The chemical problem at this site on a putative fimbrial usher from Klebsiella pneumoniae was to cover a mixed surface. Its strands offered hydrophobic side chains among small and polar ones, while a neighbouring loop carried two glutamates. The binder was a 126-residue nanobody, numbered here sequentially, as is the target. All structures and changes in binding came from a computational model of the interface, and none was measured.

Target sequence: MSNFWGAVHPTRGAIVRAEYKTAIGHRVLMTLTRPGGKPVPFGAMASLLKSEENASIVGDGGEVLLSGLPQKGTLQVKWGNGQGQETTCRADYIAHKSAGASGLWNATSVCQ

Starting nanobody: QVQLVESGGGLVQAGDSLRLSCAASGRTISGYIMGWFRQALGKEREFVAVITGNGGFTYYTDSVKGRFTISRDNAKNTVYLQMNSLKPEDTAVYYCARLVILRGLMFRRPEGYGYWGQGTQVTVSS

Folding the sequences together gives this model.
């Protein structure tokens, strides 16, 4: 079988479906903490590593809603300290489907 | 390139409501952080409200909390500002914009934004 999976025949939709398999992702309610247990600060900017699309802002308690996320991945999180310094951390996550909300997933991760 | 056009302003009396719209064209604003600012005559442009691309975070300047609501309809490529219980001090030109500097607390500052609309005048008489 050449590259196709690859194939253009309609009944062999593997190629066609592979061409349409793009960043369909999940809505994930993320709770982000720092080493030591304190939440990531309110107002921090969070996004997938190497992507600024669908960036979001961390709210109270380190909570942030992100869309378009794969089930597993790495976030980059940035915030300032008000004195011109910027802190960056990374959070690896694995999301799990929420029992109570249609289409919502949850994750908790330490950002370091 | 995105173009933003605000609409829905006008002359109203104190206590009235208005809904502002910010229609985007040229590019989608889906997935981008959008804000509302206002500028009263003789004053600097000030932050009013912000909403993230998925709507999961909203934030308001203190003077409008509980009265104004920012929302979005990504299918219509539009952001809204519902303004209730309007006061004479809400009189200003209202602008929408897209956040372009993705660093903490820049969402509250005009310097964080790049693509500005032309504005819509809101005038509240007592």
């Amino acid at each position: 079988m050449s590259n196709f999976w690859g194939a253009v025949h309609p009944t062999r939709g593997a190629i066609v479906r592979a061409e349409y398999k793009t960043a369909i992702g999940h809505r994930v309610l993320m709770t982000l903490t720092r080493p030591g247990g304190k939440p990531v600060p309110f107002g921090a900017m969070a996004s997938l590593l190497k992507s600024e699309e669908n960036a979001s802002i961390v709210g109270d308690g380190g909570e942030v809603l992100l869309s378009g996320l794969p089930q597993k991945g790495t976030l980059q999180v940035k915030w300032g300290n008000g004195q011109g310094q910027e802190t960056t951390c990374r959070a690896d996550y694995i999301a799990h489907k929420s029992a109570g909300a249609s289409g919502l997933w949850n994750a908790t991760s330490v950002c370091q | 390139q995105v173009q933003l056009v605000e609409s829905g302003g006008g002359l109203v009396q104190a206590g009235d409501s208005l809904r502002l719209s910010c229609a985007a064209s040229g590019r989608t604003i889906s997935g981008y952080i959008m804000g509302w600012f206002r500028q009263a005559l003789g004053k600097e442009r000030e932050f009013v409200a912000v909403i993230t691309g998925n709507g999961g975070f909203t934030y308001y300047t203190d003077s409008v909390k509980g009265r104004f609501t920012i929302s979005r309809d990504n299918a219509k490529n539009t952001v809204y500002l519902q303004m209730n219980s309007l006061k004479p001090e809400d009189t200003a030109v209202y602008y929408c914009a897209r956040l372009v500097i993705l660093r903490g607390l820049m969402f509250r500052r005009p310097e964080g934004y790049g693509y500005w609309g032309q504005g819509t005048q809101v005038t509240v008489s007592s």

In the starting model, the binder's I33, T52, F57 and F107 gathered around target I57, and its N54 hydrogen-bonded to target S67 and the backbone of L65. Each mutant was compared with the parent, meaning the best design up to that point.

Relative to the parent, Y32R in CDR1 seemed to leave predicted complex formation unaffected. The tyrosine had no steady contact, and the arginine only grazed target E52 and E53. Its charge suited those glutamates, but the approach was apparently too loose to matter, and the change was set aside.

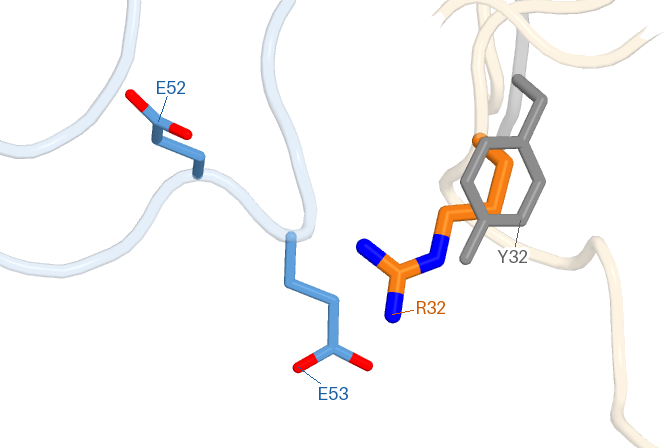
Y32R near target E52 and E53, with the old side chain gray, the new one orange and target residues blue. Throughout, dashed lines are the polar contacts of just the one model drawn; the text goes by what most predictions agree on, which may be fewer bonds.

With G56H in CDR2 and V100Q in CDR3, predicted binding improved. The glycine had only brushed target L65, whereas the histidine ring rested against it, plausibly covering more of the leucine. Neither residue at position 100 held a contact, though the two changes were never separated. Both entered the parent.

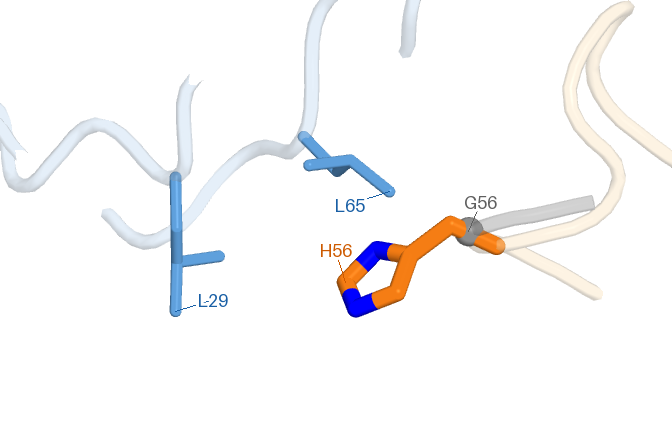
G56H with target L29 and L65.

After G31R and I33L in CDR1 and T52I in CDR2, the modelled interface was much less stable, and no reliable pose emerged. In the parent, G31 had shared a backbone hydrogen bond with target N54, I33 had touched target I57, and T52 had lain against target S56 and I57. Added bulk or altered branching may have spoiled this close fit, but no single change could be blamed.

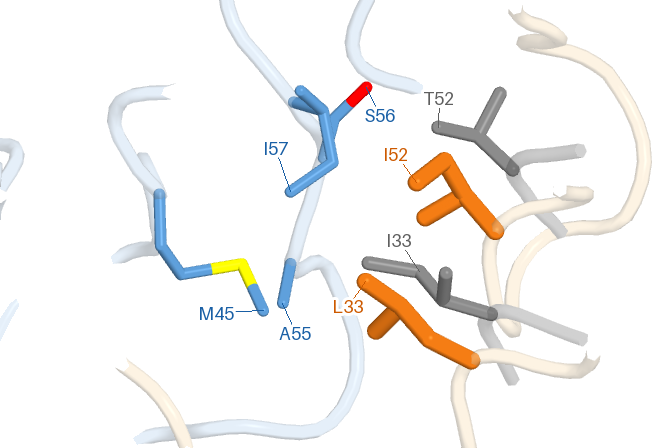
T52I and I33L with target M45, A55, S56 and I57.

F57Y in CDR2 and R103G in CDR3 together seemed to strongly disfavor predicted complex formation. The phenylalanine had sat against target F42, I57 and G59, and the arginine against target E86. The mutant could not be placed with confidence. It may have suffered from a hydroxyl in a nonpolar patch, from losing the arginine, or from both.

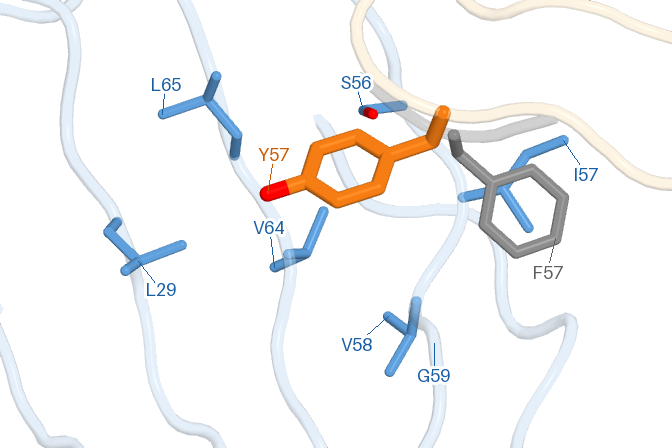
F57Y, laid onto the parent's pose, with target L29, S56, I57, V58, G59, V64 and L65.

When Y32R was made on the parent carrying H56 and Q100, predicted binding improved greatly. The arginine replaced a tyrosine without steady contacts and just reached target E53. Elsewhere, binder I33 gained contact with target S56, and binder R103 with target K78. Attraction to the acidic loop may have helped, but these modest contacts did not explain why the same change had been neutral before. R32 was kept.

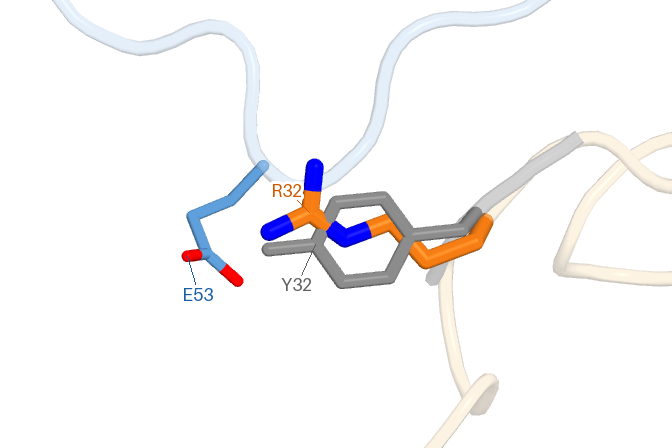
Y32R beside target E53.

The interface after Y59W in CDR2, with L99R and R103G in CDR3, was predicted to be far less stable, and the binder adopted a different pose. Y59 had leaned on target F42, whereas the tryptophan lay against target A44, M45, K78 and W79 and hydrogen-bonded to the backbone of G43. Position 99 lost target M45, and position 103 lost target K78 and a salt bridge to E86. The tryptophan's new contacts evidently did not make up for what was given away.

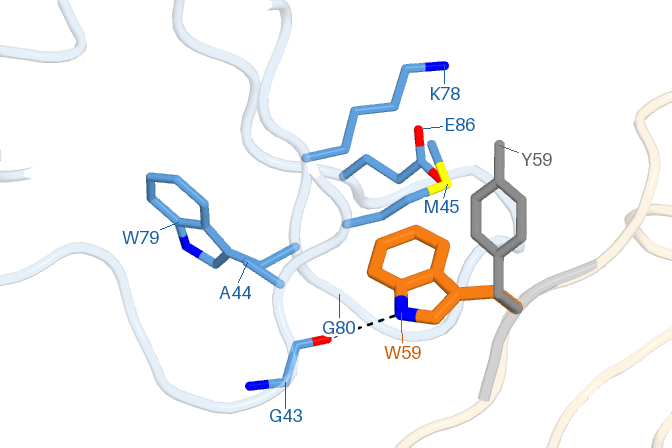
Y59W, with the parent laid onto the new pose, among target G43, A44, M45, K78, W79, G80 and E86.

T28S in CDR1, with L105V and M106I in CDR3, appeared to favor complex formation in the model. Position 28 stayed out of contact. L105 had only skimmed target G43, but in a shifted pose the valine nestled against target K78, W79 and E86. I106 reached target G80, where the methionine had held no contact.

The shift also brought binder I33 onto target A55 and binder I101 onto target M45 and E52. Binder L102 loosened from target E52 and A55, and binder R103 from target K78. The beta-branched side chains may have seated CDR3 better against the strand, and all three changes were carried forward.

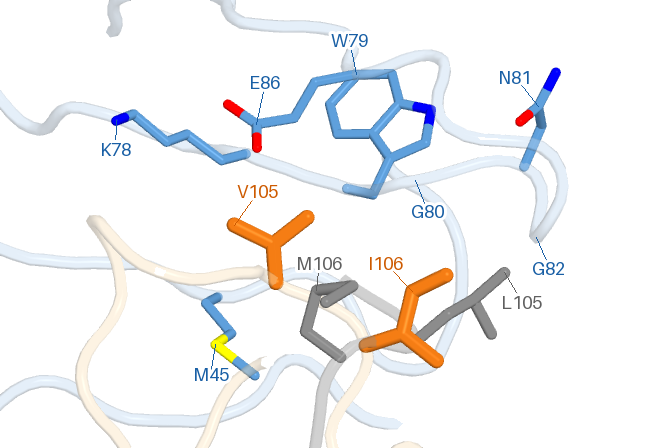
L105V and M106I, with the parent laid onto the new pose, beside target M45, K78, W79, G80, N81, G82 and E86.

With T58R in CDR2, predicted binding held about level. Neither side chain engaged the target steadily, so the added charge had no evident partner. A salt bridge appeared between binder R32 and target E52 without a net benefit, and the parent kept its threonine.

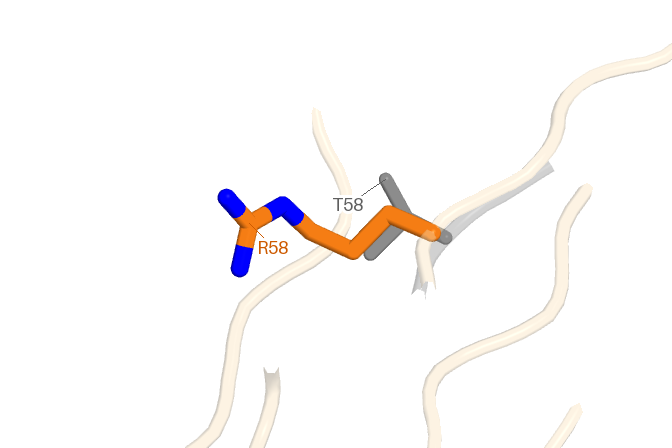
T58R, with no target residue close enough to be drawn.

After V105N in CDR3, the modelled interface was less stable. The asparagine gave up the valine's contacts with target K78, W79 and E86 for a backbone hydrogen bond to target G43. Binder I33, N54 and F57 gained packing, but binder L99 and I101 left target M45, and binder G31 lost its bond to target N54. A polar amide seemed a poor substitute for compact hydrocarbon, and the change was dropped.

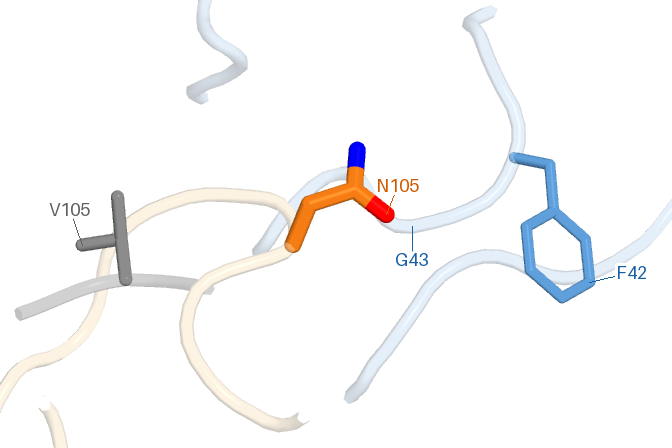
V105N, with the parent laid onto the new pose, near target F42 and G43.

G31Y in CDR1 and G53Q in CDR2 were predicted to disfavor complex formation heavily, leaving no trustworthy pose. G31 had bonded through its backbone to target N54, and G53 had lightly touched target A55. Glycine permits close approaches and unusual backbone angles, so either replacement could have crowded the target loop or distorted the binder's own.

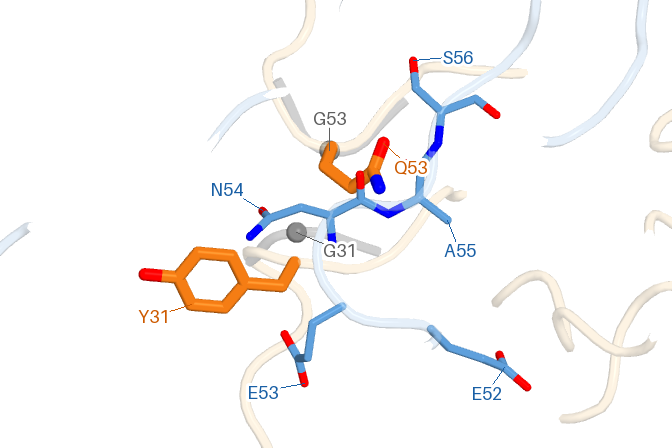
G31Y and G53Q, laid onto the parent's pose, with target E52, E53, N54, A55 and S56.

For L102S in CDR3, predicted binding worsened sharply. Both side chains made only glancing contact with target E52, and binder I33 even gained contact with target M45. The contacts did not explain the loss, although the leucine may have supported the shape of CDR3.

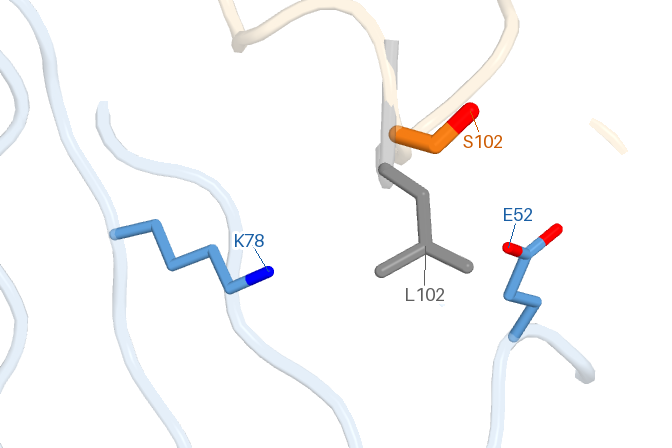
L102S near target E52 and K78.

With F57W in CDR2 and I101F in CDR3, the computed interface was much less stable and had no dependable pose. F57 had covered target F42, I57 and G59. I101 had fitted against target M45 and E52, with a backbone hydrogen bond to the latter. Both replacements were hydrophobic but larger, which suggested that size or shape mattered at one or both positions.

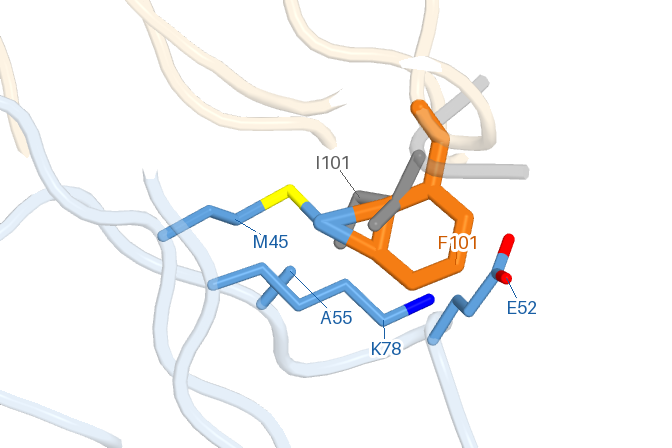
I101F with target M45, E52, A55 and K78.

The reversion V105L in CDR3 seemed to strongly disfavor complex formation in the model. Like the asparagine, the leucine left target K78, W79 and E86 and made a backbone hydrogen bond to target G43. The pose shifted, bringing binder L102 onto target M45 and E52 and binder F57 onto target V58. Meanwhile, binder G31, I33 and I101 lost target N54, A55 and M45, respectively. This mutant isolated the valine's value and suggested that its short, branched shape mattered beyond hydrophobicity alone.

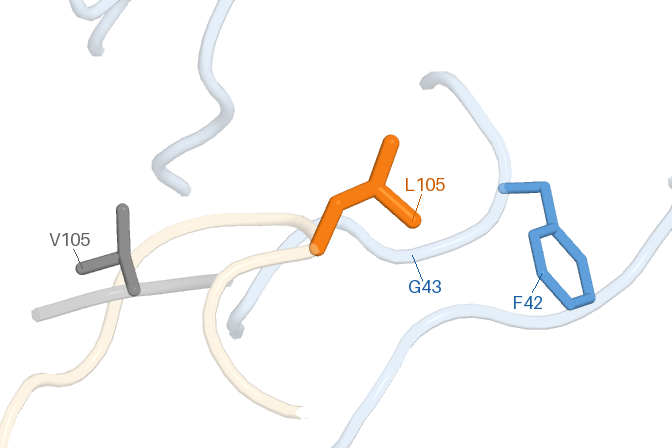
V105L, with the parent laid onto the new pose, near target F42 and G43.

With S30R in CDR1 and L99G in CDR3, predicted binding fell steeply and the pose became uncertain. S30 had been at the fringe of target E53, while L99 had rested on target M45. Arginine could in principle pair with that glutamate, but glycine left no side chain to meet the methionine. The two effects could not be separated here.

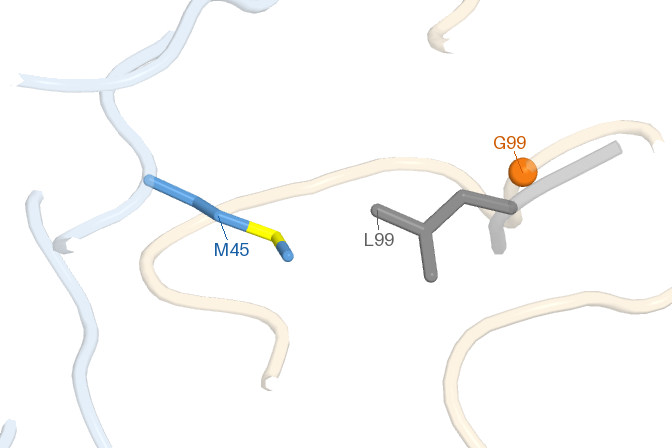
L99G, laid onto the parent's pose, beside target M45.

After T52Y and N54L in CDR2 and G104E in CDR3, the predicted interface was far less stable, with no credible pose. A bulky ring replaced the threonine that had fitted against target S56 and I57. Leucine could not supply the amide's hydrogen bonds to target S67 and the L65 backbone, and glutamate put a charge where glycine had brushed target M45. Any of these could have contributed.

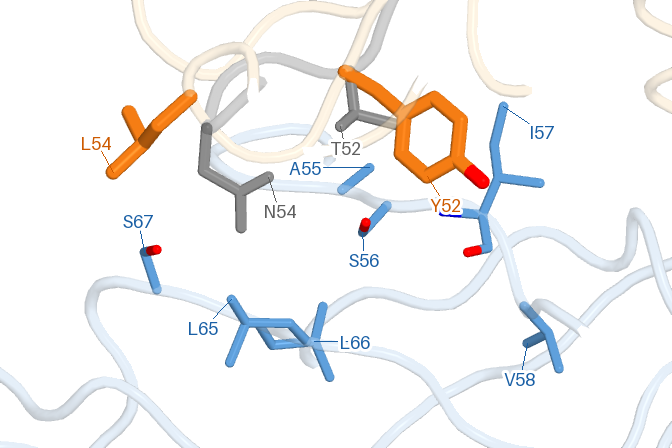
T52Y and N54L, laid onto the parent's pose, with target A55, S56, I57, V58, L65, L66 and S67.

L99A alone, in CDR3, appeared to strongly disfavor predicted complex formation, and the model found no convincing pose. Alanine was probably too short to reach target M45 as the leucine had, or to support the loop around it. This agreed with the losses in the mutants carrying glycine or arginine here.

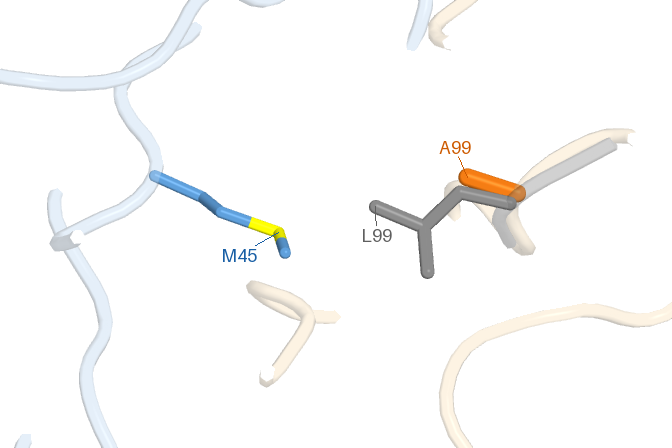
L99A, laid onto the parent's pose, beside target M45.

For L102R and V105Q in CDR3, predicted binding worsened greatly, again without a reliable pose. L102 had been only marginally in touch with target E52, while V105 had sat against target K78, W79 and E86. Both positions had already responded poorly to single replacements, and any attraction between arginine and the acidic loop did not rescue the pair.

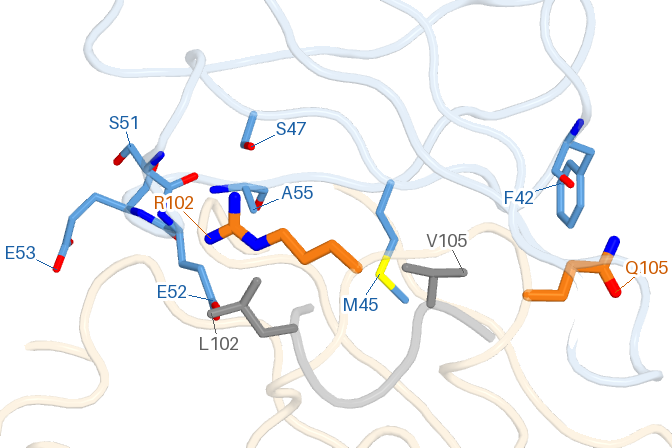
V105Q and L102R, laid onto the parent's pose, with target F42, M45, S47, S51, E52, E53 and A55.

The best design overall carried T28S, Y32R, G56H, V100Q, L105V and M106I. It was predicted to bind far better than the start, with a confidently modelled interface in which binder R32 formed a salt bridge with target E53.

Final nanobody: QVQLVESGGGLVQAGDSLRLSCAASGRSISGRIMGWFRQALGKEREFVAVITGNGHFTYYTDSVKGRFTISRDNAKNTVYLQMNSLKPEDTAVYYCARLQILRGVIFRRPEGYGYWGQGTQVTVSS

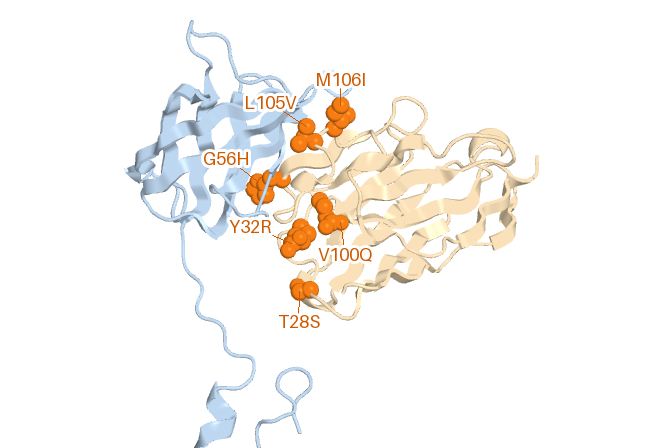
The whole final complex, with the target pale blue, the binder pale orange and side chains that differ from the start as orange spheres.

For this target, the predictions favored closely fitted hydrophobic side chains over the strands. Binder I33, T52, F57 and F107 surrounded target I57, binder F57 and Y59 met target F42, and binder L99 and I101 covered target M45. Single changes gave the clearest support to leucine at 99, valine at 105 against target K78, W79 and E86, and leucine at 102 despite its slight contact.

Around that core, the predictions favored arginine at 32 facing the acidic loop, at least alongside H56 and Q100. The best model also had binder H56 on target L65 and binder I106 on target G80. Its hydrogen bonds included binder G31 to target N54, binder N54 to target L65 and S67, and binder R109 to the backbone of target G82, though none was tested alone.

The predictions argued against shortening L99, putting serine at 102, or making position 105 longer or polar. They also disfavored mutants that enlarged G31, T52, G53, F57 or I101, although that evidence came only from combined changes.